# Side-chain replacements in a nanobody designed against a DUF192 domain-containing protein

The target is a DUF192 domain-containing protein from Eubacteriales.

Target sequence: MKELKVVNKRNSMFIGNVRIANKFTTRLKGLLGSSPLSSFQGLLIKPCKQVHTIGMRYSISIWYVDQKLRIVRIIDDLEPFKISPYVGDSHLIIEFPSKWAEITGSQEGDLLDVYI

Starting nanobody, numbered sequentially along the chain: EVQLVESGGGLVQPGGSLRLSCAASGRTSSISVMAWFRQAPGQEREFVAGIQWSNGRTLYADSVRGRFTNSRDNSKNTLYLQMNSLRAEDTAVYYCAAYNAVYGPRSASGDDFDYWGQGTLVTVSS

Backbone model:
Amino acid sequence: MKELKVVNKRNSMFIGNVRIANKFTTRLKGLLGSSPLSSFQGLLIKPCKQVHTIGMRYSISIWYVDQKLRIVRIIDDLEPFKISPYVGDSHLIIEFPSKWAEITGSQEGDLLDVYI
Amino acid sequence: EVQLVESGGGLVQPGGSLRLSCAASGRTSSISVMAWFRQAPGQEREFVAGIQWSNGRTLYADSVRGRFTNSRDNSKNTLYLQMNSLRAEDTAVYYCAAYNAVYGPRSASGDDFDYWGQGTLVTVSS
Repeated sequence: MKELKVVNKRNSMFIGNVRIANKFTTRLKGLLGSSPLSSFQGLLIKPCKQVHTIGMRYSISIWYVDQKLRIVRIIDDLEPFKISPYVGDSHLIIEFPSKWAEITGSQEGDLLDVYI
Repeated sequence: EVQLVESGGGLVQPGGSLRLSCAASGRTSSISVMAWFRQAPGQEREFVAGIQWSNGRTLYADSVRGRFTNSRDNSKNTLYLQMNSLRAEDTAVYYCAAYNAVYGPRSASGDDFDYWGQGTLVTVSS
């Protein structure tokens, strides 16, 4: 399973280790139960401009990121059973633990550095 | 290993109603969420309504809230979409989709849903 290390370029904060969502990872997580991501864990959905949280039991932070790795929108506390706004500039969405933007001091407009 | 078959599409006048059905068969015990999507000609596929299978809790797209009702029949493994007050912009092929496990958010385009039906055409003719 490939992980991406993500850092906020503006404030140098380590954001987390982010895994790319695929059918294998999602099926494995389902078999092991669904629990909140731990601190510094993220799940990346690509391509993606909008998500829903049907069936979830906890709130999450979602960050919309464009092709230049700029955060274009943050919803830092998306509740279960919601559909997020559609953001046309988004290339991918990263799920983080609830309030992760607040915790890391990340904001819309910030650039992300991504390492393998 | 899960098959989904939609039915109930057809031609209807604006303001009219239709009820769509989606029958699930195969290894259905693993299904966690079922949903309706639709795609109009020249448009991207869009989420319409989703339901958590275990408890019947439903989420609707804003464009259909108050007009469409999602429901289920556990004994028949069948998802229903009651569509009322239909408008020309509701014209689309309607797809039933399902996935097994909830692990986090899913794309609203539905690209990561595990199972899909063939679609049923709804035409609202003005």

All structures and binding changes described here are computational predictions, not experimental observations.

## The CDR loops

Round 1 examines Ser32Asn + Tyr99Ile + Asn100Gly + Pro105Ala. Predicted binding to the target is diminished. In the parent, here the starting design, Tyr99 of CDR3 lies against the target's His52 and hydrogen-bonds to the backbone of its Ile54. The binder's Pro105 nestles among the target's Val51, Met56, Ile60 and Glu95, whereas its Ser32 (CDR1) and Asn100 (CDR3) make no consistent contact. The variant cannot be placed reliably on the target. Loss of the tyrosine and proline rings is a plausible cause, but the four replacements cannot be separated.

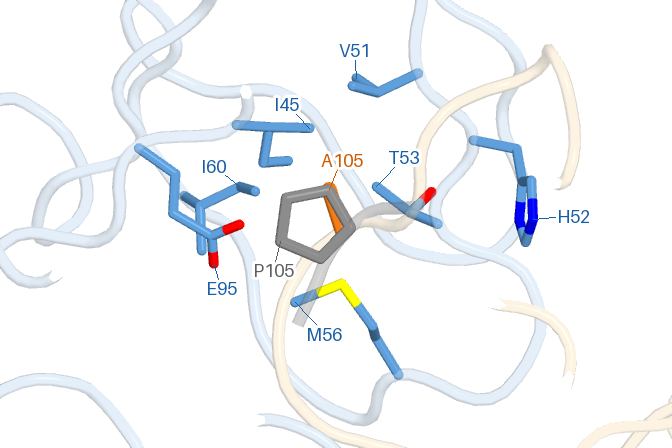
Pro105Ala near the target's Val51, Met56, Ile60 and Glu95, with the old side chain in gray, the new one in orange and target residues in blue. The close-ups each come from a single predicted structure, whose polar contacts are dashed; some don't hold up in repeat predictions, and the text doesn't count them.

In round 2, the binder carrying Gly50Glu + Gln52Asn + Arg57Glu + Ala101Arg shows a large loss of predicted affinity relative to the parent. In the parent's CDR2, Gly50 grazes the target's Ile54, and Gln52 and Arg57 rest on the target's Phe81. Ala101 of CDR3 meets Gly30 in a target helix. No dependable pose emerges for the variant. It may suffer from placing carboxylates beside nonpolar side chains and an arginine near the target's Lys29, although no single replacement can be blamed.

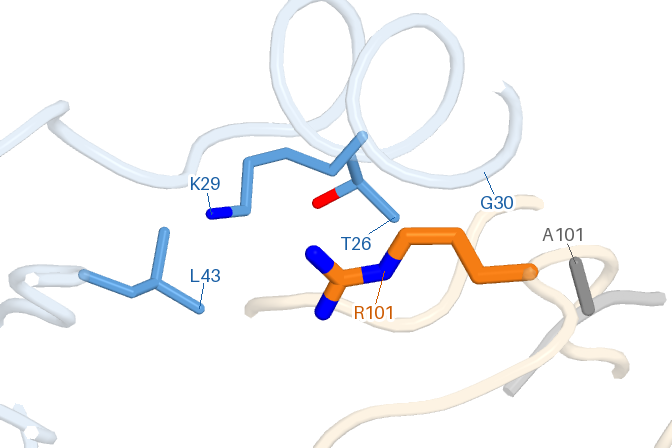
Ala101Arg beside the target's Thr26, Lys29, Gly30 and Leu43.

Pro105Arg, tested alone in round 3, is likely a setback. The parent's compact proline fits the mostly hydrophobic pocket formed by the target's Val51, Met56, Ile60 and Glu95, while the arginine variant has no well-defined binding mode. The chance of a salt bridge to Glu95 apparently does not make up for putting a long, charged side chain there. Proline also restricts the backbone and may help hold CDR3 in shape.

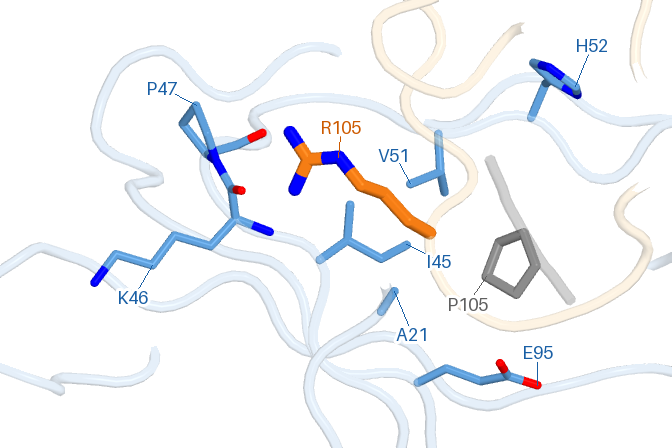
Pro105Arg, with the variant superimposed on the parent's pose, near the target's Ile45, Val51, His52 and Glu95.

In round 4, the Ala101Glu + Tyr103His + Ser107Thr + Phe113Asn variant is probably a much stronger binder than the parent. All four positions lie in CDR3. Tyr103 contacts the target's Thr26, Lys29 and Leu43; the smaller His103 keeps Thr26 and Lys29, exchanges Leu43 for Gly30, and hydrogen-bonds to Lys29 through its backbone. Thr107 settles against the target's Cys48, which Ser107 only brushes.

Elsewhere the variant gives up contact. Glu101 touches the target's Gly30 more lightly than alanine does, and Asn113 lacks the phenylalanine's contact with the target's His52. A closer fit to the helix, or an acidic residue near its lysines, could account for the predicted gain, but the credit belongs to the set. All four replacements are carried forward as the new parent.

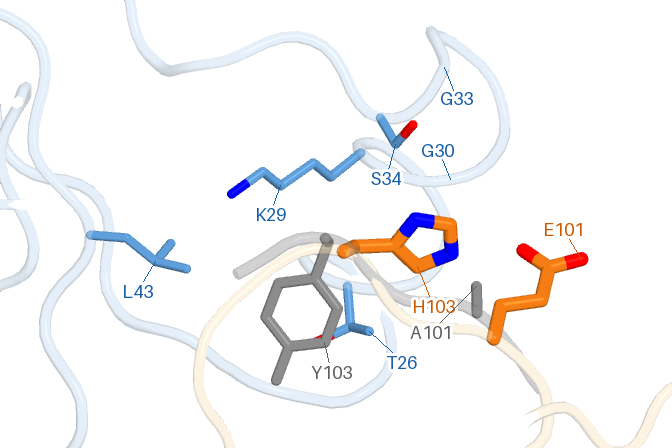
Tyr103His and Ala101Glu beside the target's Thr26, Lys29, Gly30 and Leu43.

## Around the target's His52 and Ile54

In round 5, the Gly50Ile change in CDR2 is predicted to hurt binding. Glycine makes only marginal contact with the target's Ile54, whereas isoleucine presses against both His52 and Ile54. However, the binder's framework residue Phe47 loses its hold on those same residues, and a new contact between the binder's His103 and the target's Gly33 does not compensate. The isoleucine seems to displace an aromatic ring that already covers this surface, so the space left by glycine is probably useful.

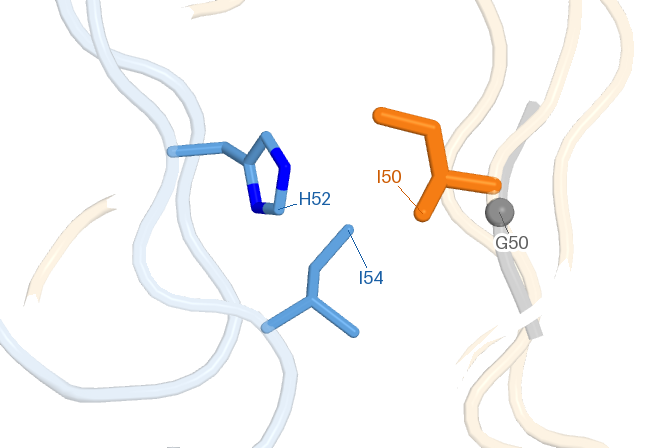
Gly50Ile next to the target's His52 and Ile54.

Round 6 examines Gln52Ser + Arg57Trp + Leu59Trp + Pro105His. Computed binding is greatly diminished. In the parent's CDR2, Gln52 and Arg57 flank the target's Phe81, and Leu59 spans its Ile54, Phe81, Lys82 and Ile83. The variant, which also loses the proline from the Val51 and Met56 pocket, finds no convincing position on the target. Tryptophans may be too bulky for a patch that leucine already covers, but the change at 105 could equally be responsible.

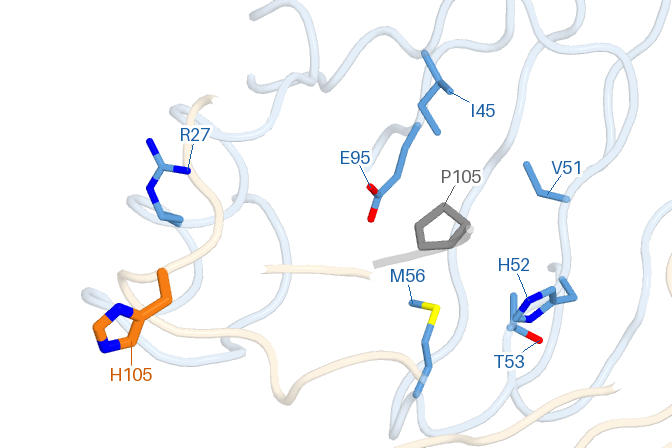
Pro105His, with the variant superimposed on the parent's pose, near the target's Val51, His52, Met56 and Glu95.

In round 7, the binder carrying Arg106Lys shows essentially no change in predicted affinity compared with the parent. Either residue at this CDR3 position lies along the target's His52 and forms a backbone-to-backbone hydrogen bond with it. That bond does not involve the side chain, and lysine preserves a long, flexible, positively charged group, which may explain the tolerance. The parent keeps Arg106.

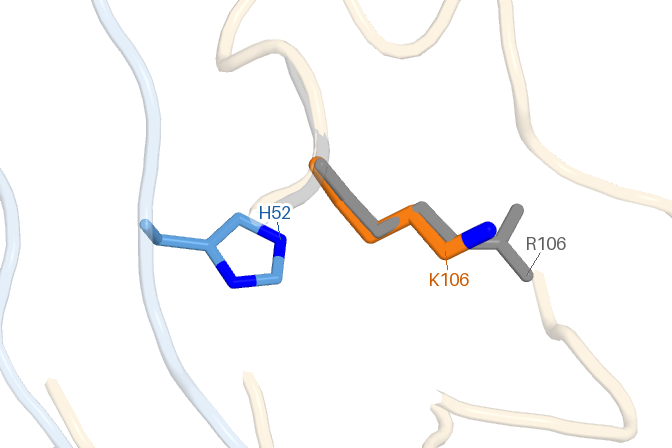
Arg106Lys alongside the target's His52.

Tyr99Ser, in round 8, is likely a major setback. In the current parent, Tyr99 both leans on the target's His52 and hydrogen-bonds to it, while Ser99 makes no lasting contact with the target. Serine retains a hydroxyl group but lacks the ring that carries it out to the interface. Both the reach and the aromatic surface of tyrosine probably matter here.

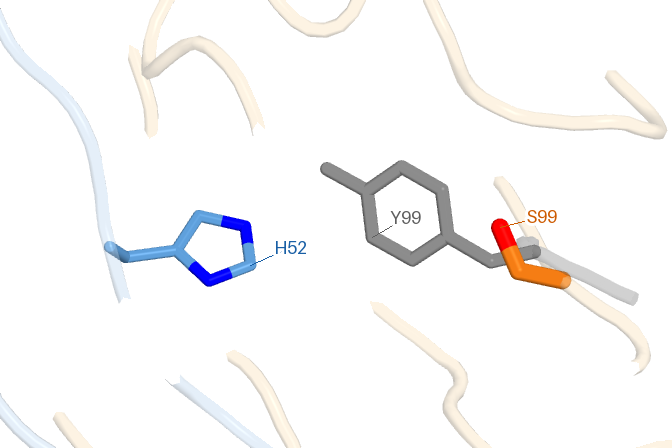
Tyr99Ser near the target's His52.

## The CDR3 tip and the target helix

In round 9, the Gly104Met variant is probably a stronger binder than the parent. Gly104 only skims the target's Lys29, Met56 and Glu95. Methionine extends to Thr26 and Lys29 on the helix and to Leu43 on a strand, and its flexible, nonpolar side chain plausibly fills space that glycine leaves empty.

Its neighbors in the binder adjust as well. Glu101 now meets the target's Thr26, and His103 gains contact with Ser34 and a backbone hydrogen bond to Tyr58. His103 lets go of the target's Gly30, and Val102 of its Met56. Gly104Met is carried forward into the new parent.

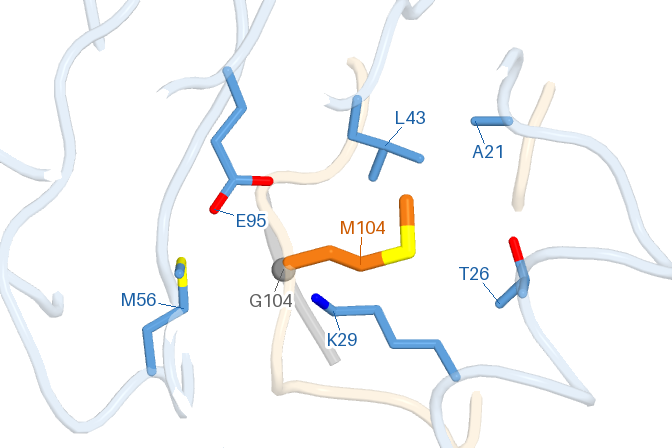
Gly104Met among the target's Thr26, Lys29, Leu43 and Met56.

In round 10, the Val102Lys change is expected to hurt binding badly. The parent's Val102 sits against the target's Gly55, whereas lysine contacts Thr26 instead and the whole pose shifts. The binder's Gln52 leaves the target's Phe81, its Glu101 leaves Thr26, and its framework Glu44 loses a hydrogen bond to Tyr86. A short hydrophobic side chain can lie close to the backbone exposed at a glycine. A long, charged one probably cannot, and the disturbance spreads across the interface.

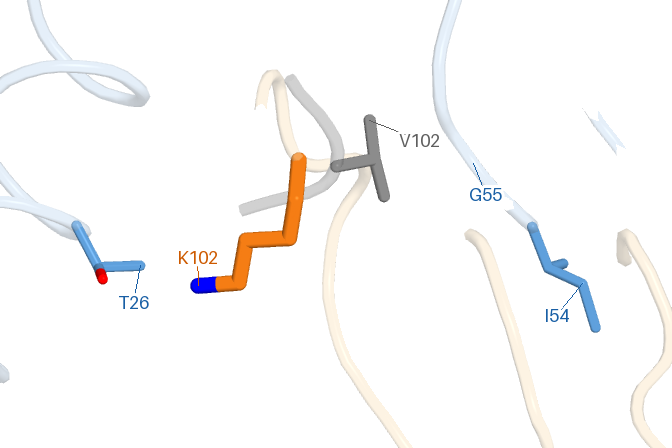
Val102Lys near the target's Thr26, Ile54 and Gly55.

Round 11 examines His103Tyr, a return to the starting residue. Modelled binding is sharply diminished. Tyrosine keeps the contact with the target's Ser34 and the backbone hydrogen bond to Tyr58, but loses the one to Lys29. The bond between the binder's Glu44 and the target's Tyr86 also disappears. The larger ring may keep the loop from seating against the helix, particularly now that Met104 contacts Leu43, as the original tyrosine did. Histidine is thus favored in this parent, although its share of the round 4 result remains uncertain.

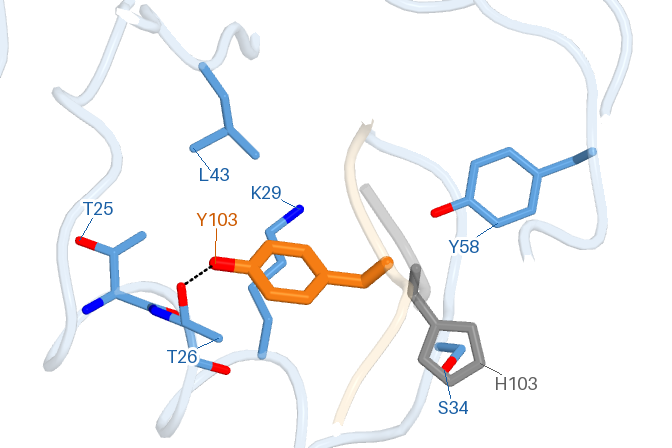
His103Tyr near the target's Thr26, Lys29, Ser34 and Tyr58.

## The flanks of CDR3 and the CDR2 patch

In round 12, the binder carrying Arg57Lys + Leu59Asn + Tyr99His + Arg106His shows a steep loss of predicted affinity against the parent. The parent's Arg57 and Leu59 cover the target's Phe81 patch, and its Tyr99 and Arg106 both engage the target's His52. The variant yields no trustworthy pose. Asparagine brings a polar amide to a largely nonpolar surface, and histidine at 99 has less reach than tyrosine. Either could contribute, but the individual effects are unresolved.

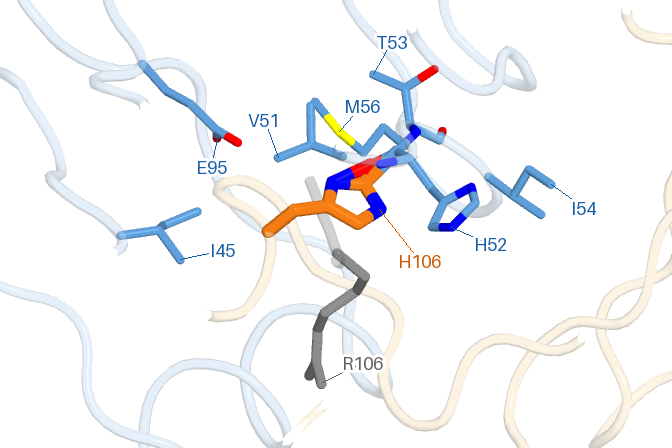
Arg106His near the target's Val51, His52, Thr53 and Ile54.

Asn113Tyr, in round 13, is likely an improvement. Asn113, near the end of CDR3, has no persistent partner on the target, while tyrosine reaches His52 and hydrogen-bonds to it. The binder's Tyr99 also regains its hydrogen bond to the backbone of the target's Ile54, although Met104 loses contact with Lys29. Tyrosine restores the ring of the starting phenylalanine and adds a hydroxyl, a combination that appears well suited to a histidine partner. The replacement is carried forward into the new parent.

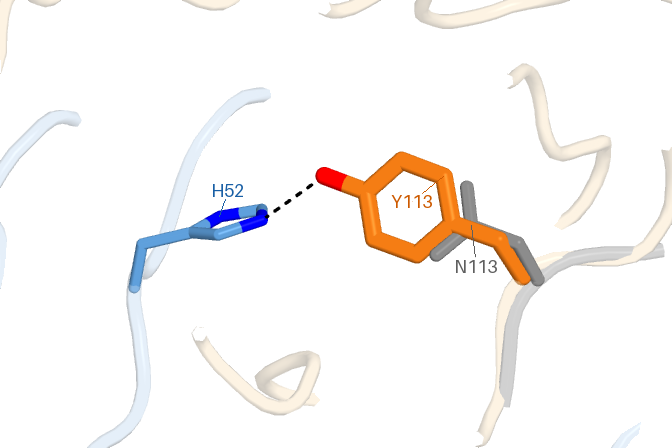
Asn113Tyr beside the target's His52.

In round 14, the Arg57Gln + Tyr99Glu + His103Tyr + Ala108Glu variant is probably a far weaker binder than the parent. The parent's Arg57 meets the target's Phe81, Tyr99 engages His52 and Ile54, and His103 bonds to Lys29 and Tyr58. Its Ala108 lies against the target's Gln50, with their backbones hydrogen-bonded. The variant's placement is too uncertain to assign contacts. Removing Tyr99 and introducing Tyr103 are each unfavorable alone in earlier rounds, so little can be concluded about positions 57 and 108.

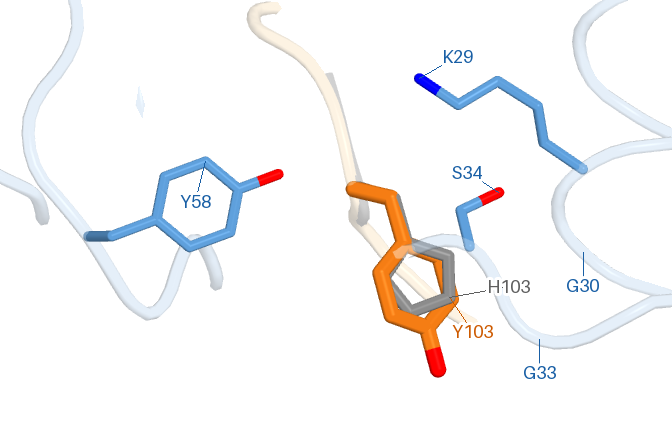
His103Tyr near the target's Lys29, Gly30, Ser34 and Tyr58.

In round 15, the Arg106Tyr change is predicted to hurt binding. Tyrosine preserves both the backbone hydrogen bond and the packing that arginine makes with the target's His52, so the contacts do not explain the result. Since lysine is tolerated, a flexible or positively charged side chain may be preferred here.

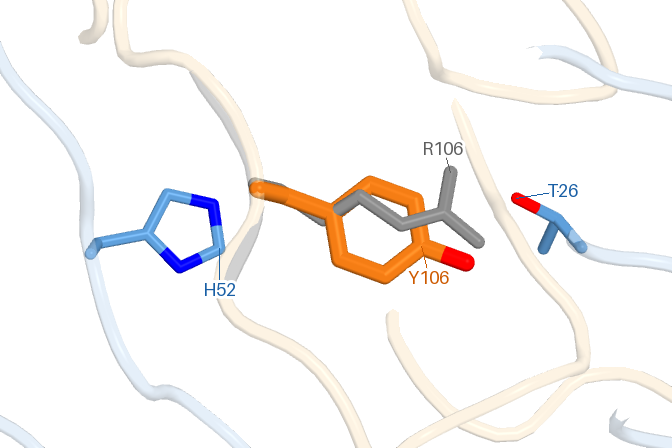
Arg106Tyr near the target's His52 and Thr26.

Round 16 examines Asp114Tyr in CDR3. Predicted binding is markedly diminished. Aspartate makes only glancing contact with the target's Lys23, whereas tyrosine lies against the target's Arg27 and hydrogen-bonds to it. The added contact therefore does not account for the outcome. One possibility is that the negative charge complements these basic residues even at a distance; another is that aspartate supports the shape of the loop.

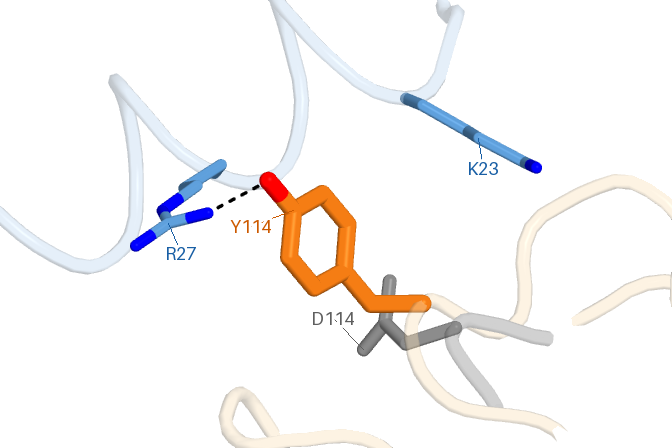
Asp114Tyr near the target's Lys23 and Arg27.

In round 17, the binder carrying Tyr113Leu shows a large loss of computed affinity relative to the parent. The hydrogen bond to the target's His52 is lost, and leucine finds no stable contact in its place. The binder's His103 picks up the target's Gly33 and Ser35, and its Asp111 picks up Lys23, without offsetting the loss. As neither asparagine nor leucine engages His52, position 113 seems to benefit from both the length and the hydroxyl of tyrosine.

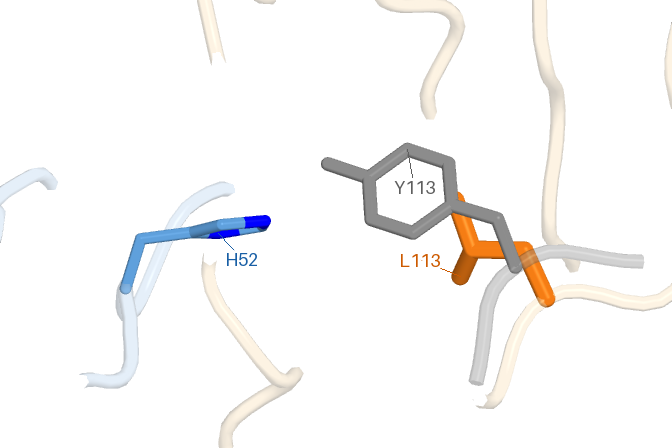
Tyr113Leu near the target's His52.

## The resulting interface

The best design is the round 13 variant, which is predicted to bind far better than the starting nanobody and has a confidently modelled interface. It differs from the start by Ala101Glu + Tyr103His + Gly104Met + Ser107Thr + Phe113Tyr, all in CDR3.

Its sequence is: EVQLVESGGGLVQPGGSLRLSCAASGRTSSISVMAWFRQAPGQEREFVAGIQWSNGRTLYADSVRGRFTNSRDNSKNTLYLQMNSLRAEDTAVYYCAAYNEVHMPRTASGDDYDYWGQGTLVTVSS

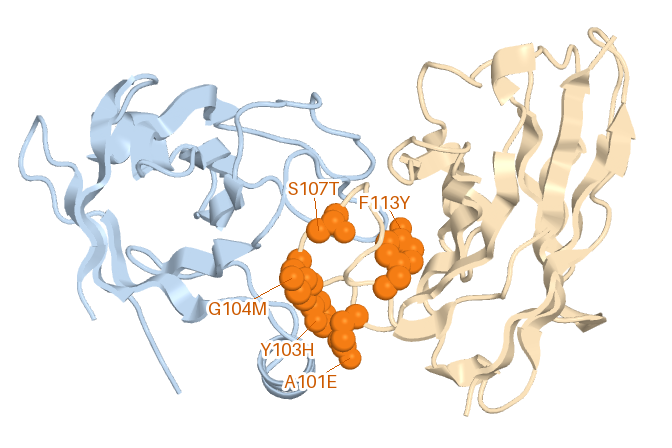
The whole final complex, with the target in pale blue, the binder in pale orange and the side chains that differ from the start as orange spheres.

The predictions favor a binder built around the target loop from Gln50 to Met56, with His52 at its center. Tyrosines at binder positions 99 and 113 supply aromatic reach and hydrogen bonding, while the backbones of residues 106 and 108 pair with the target's His52 and Gln50. Arginine and lysine serve about equally at 106. Compact nonpolar residues suit the adjoining surface, with the binder's Val102 on the target's Gly55 and its Pro105 in the pocket at Val51, Met56 and Ile60.

Toward the target helix, the predictions favor histidine at binder position 103, a flexible hydrophobic methionine at 104 reaching the target's Thr26 and Leu43, and retention of aspartate at 114. The binder's Glu101 and Thr107 are supported only as part of a group. On the other side, the binder's Val33, Phe47, Gln52, Arg57 and Leu59 together cover the target's Ile54, Phe81 and Ile83, although none is tested alone.

The predictions disfavor long basic side chains at binder positions 102 and 105, added bulk at 50, loss of tyrosine at 99 or 113, and its introduction at 103, 106 or 114. Extra bulk appears useful where it reaches unoccupied target surface, and costly where it displaces an existing contact or removes a well-placed charge.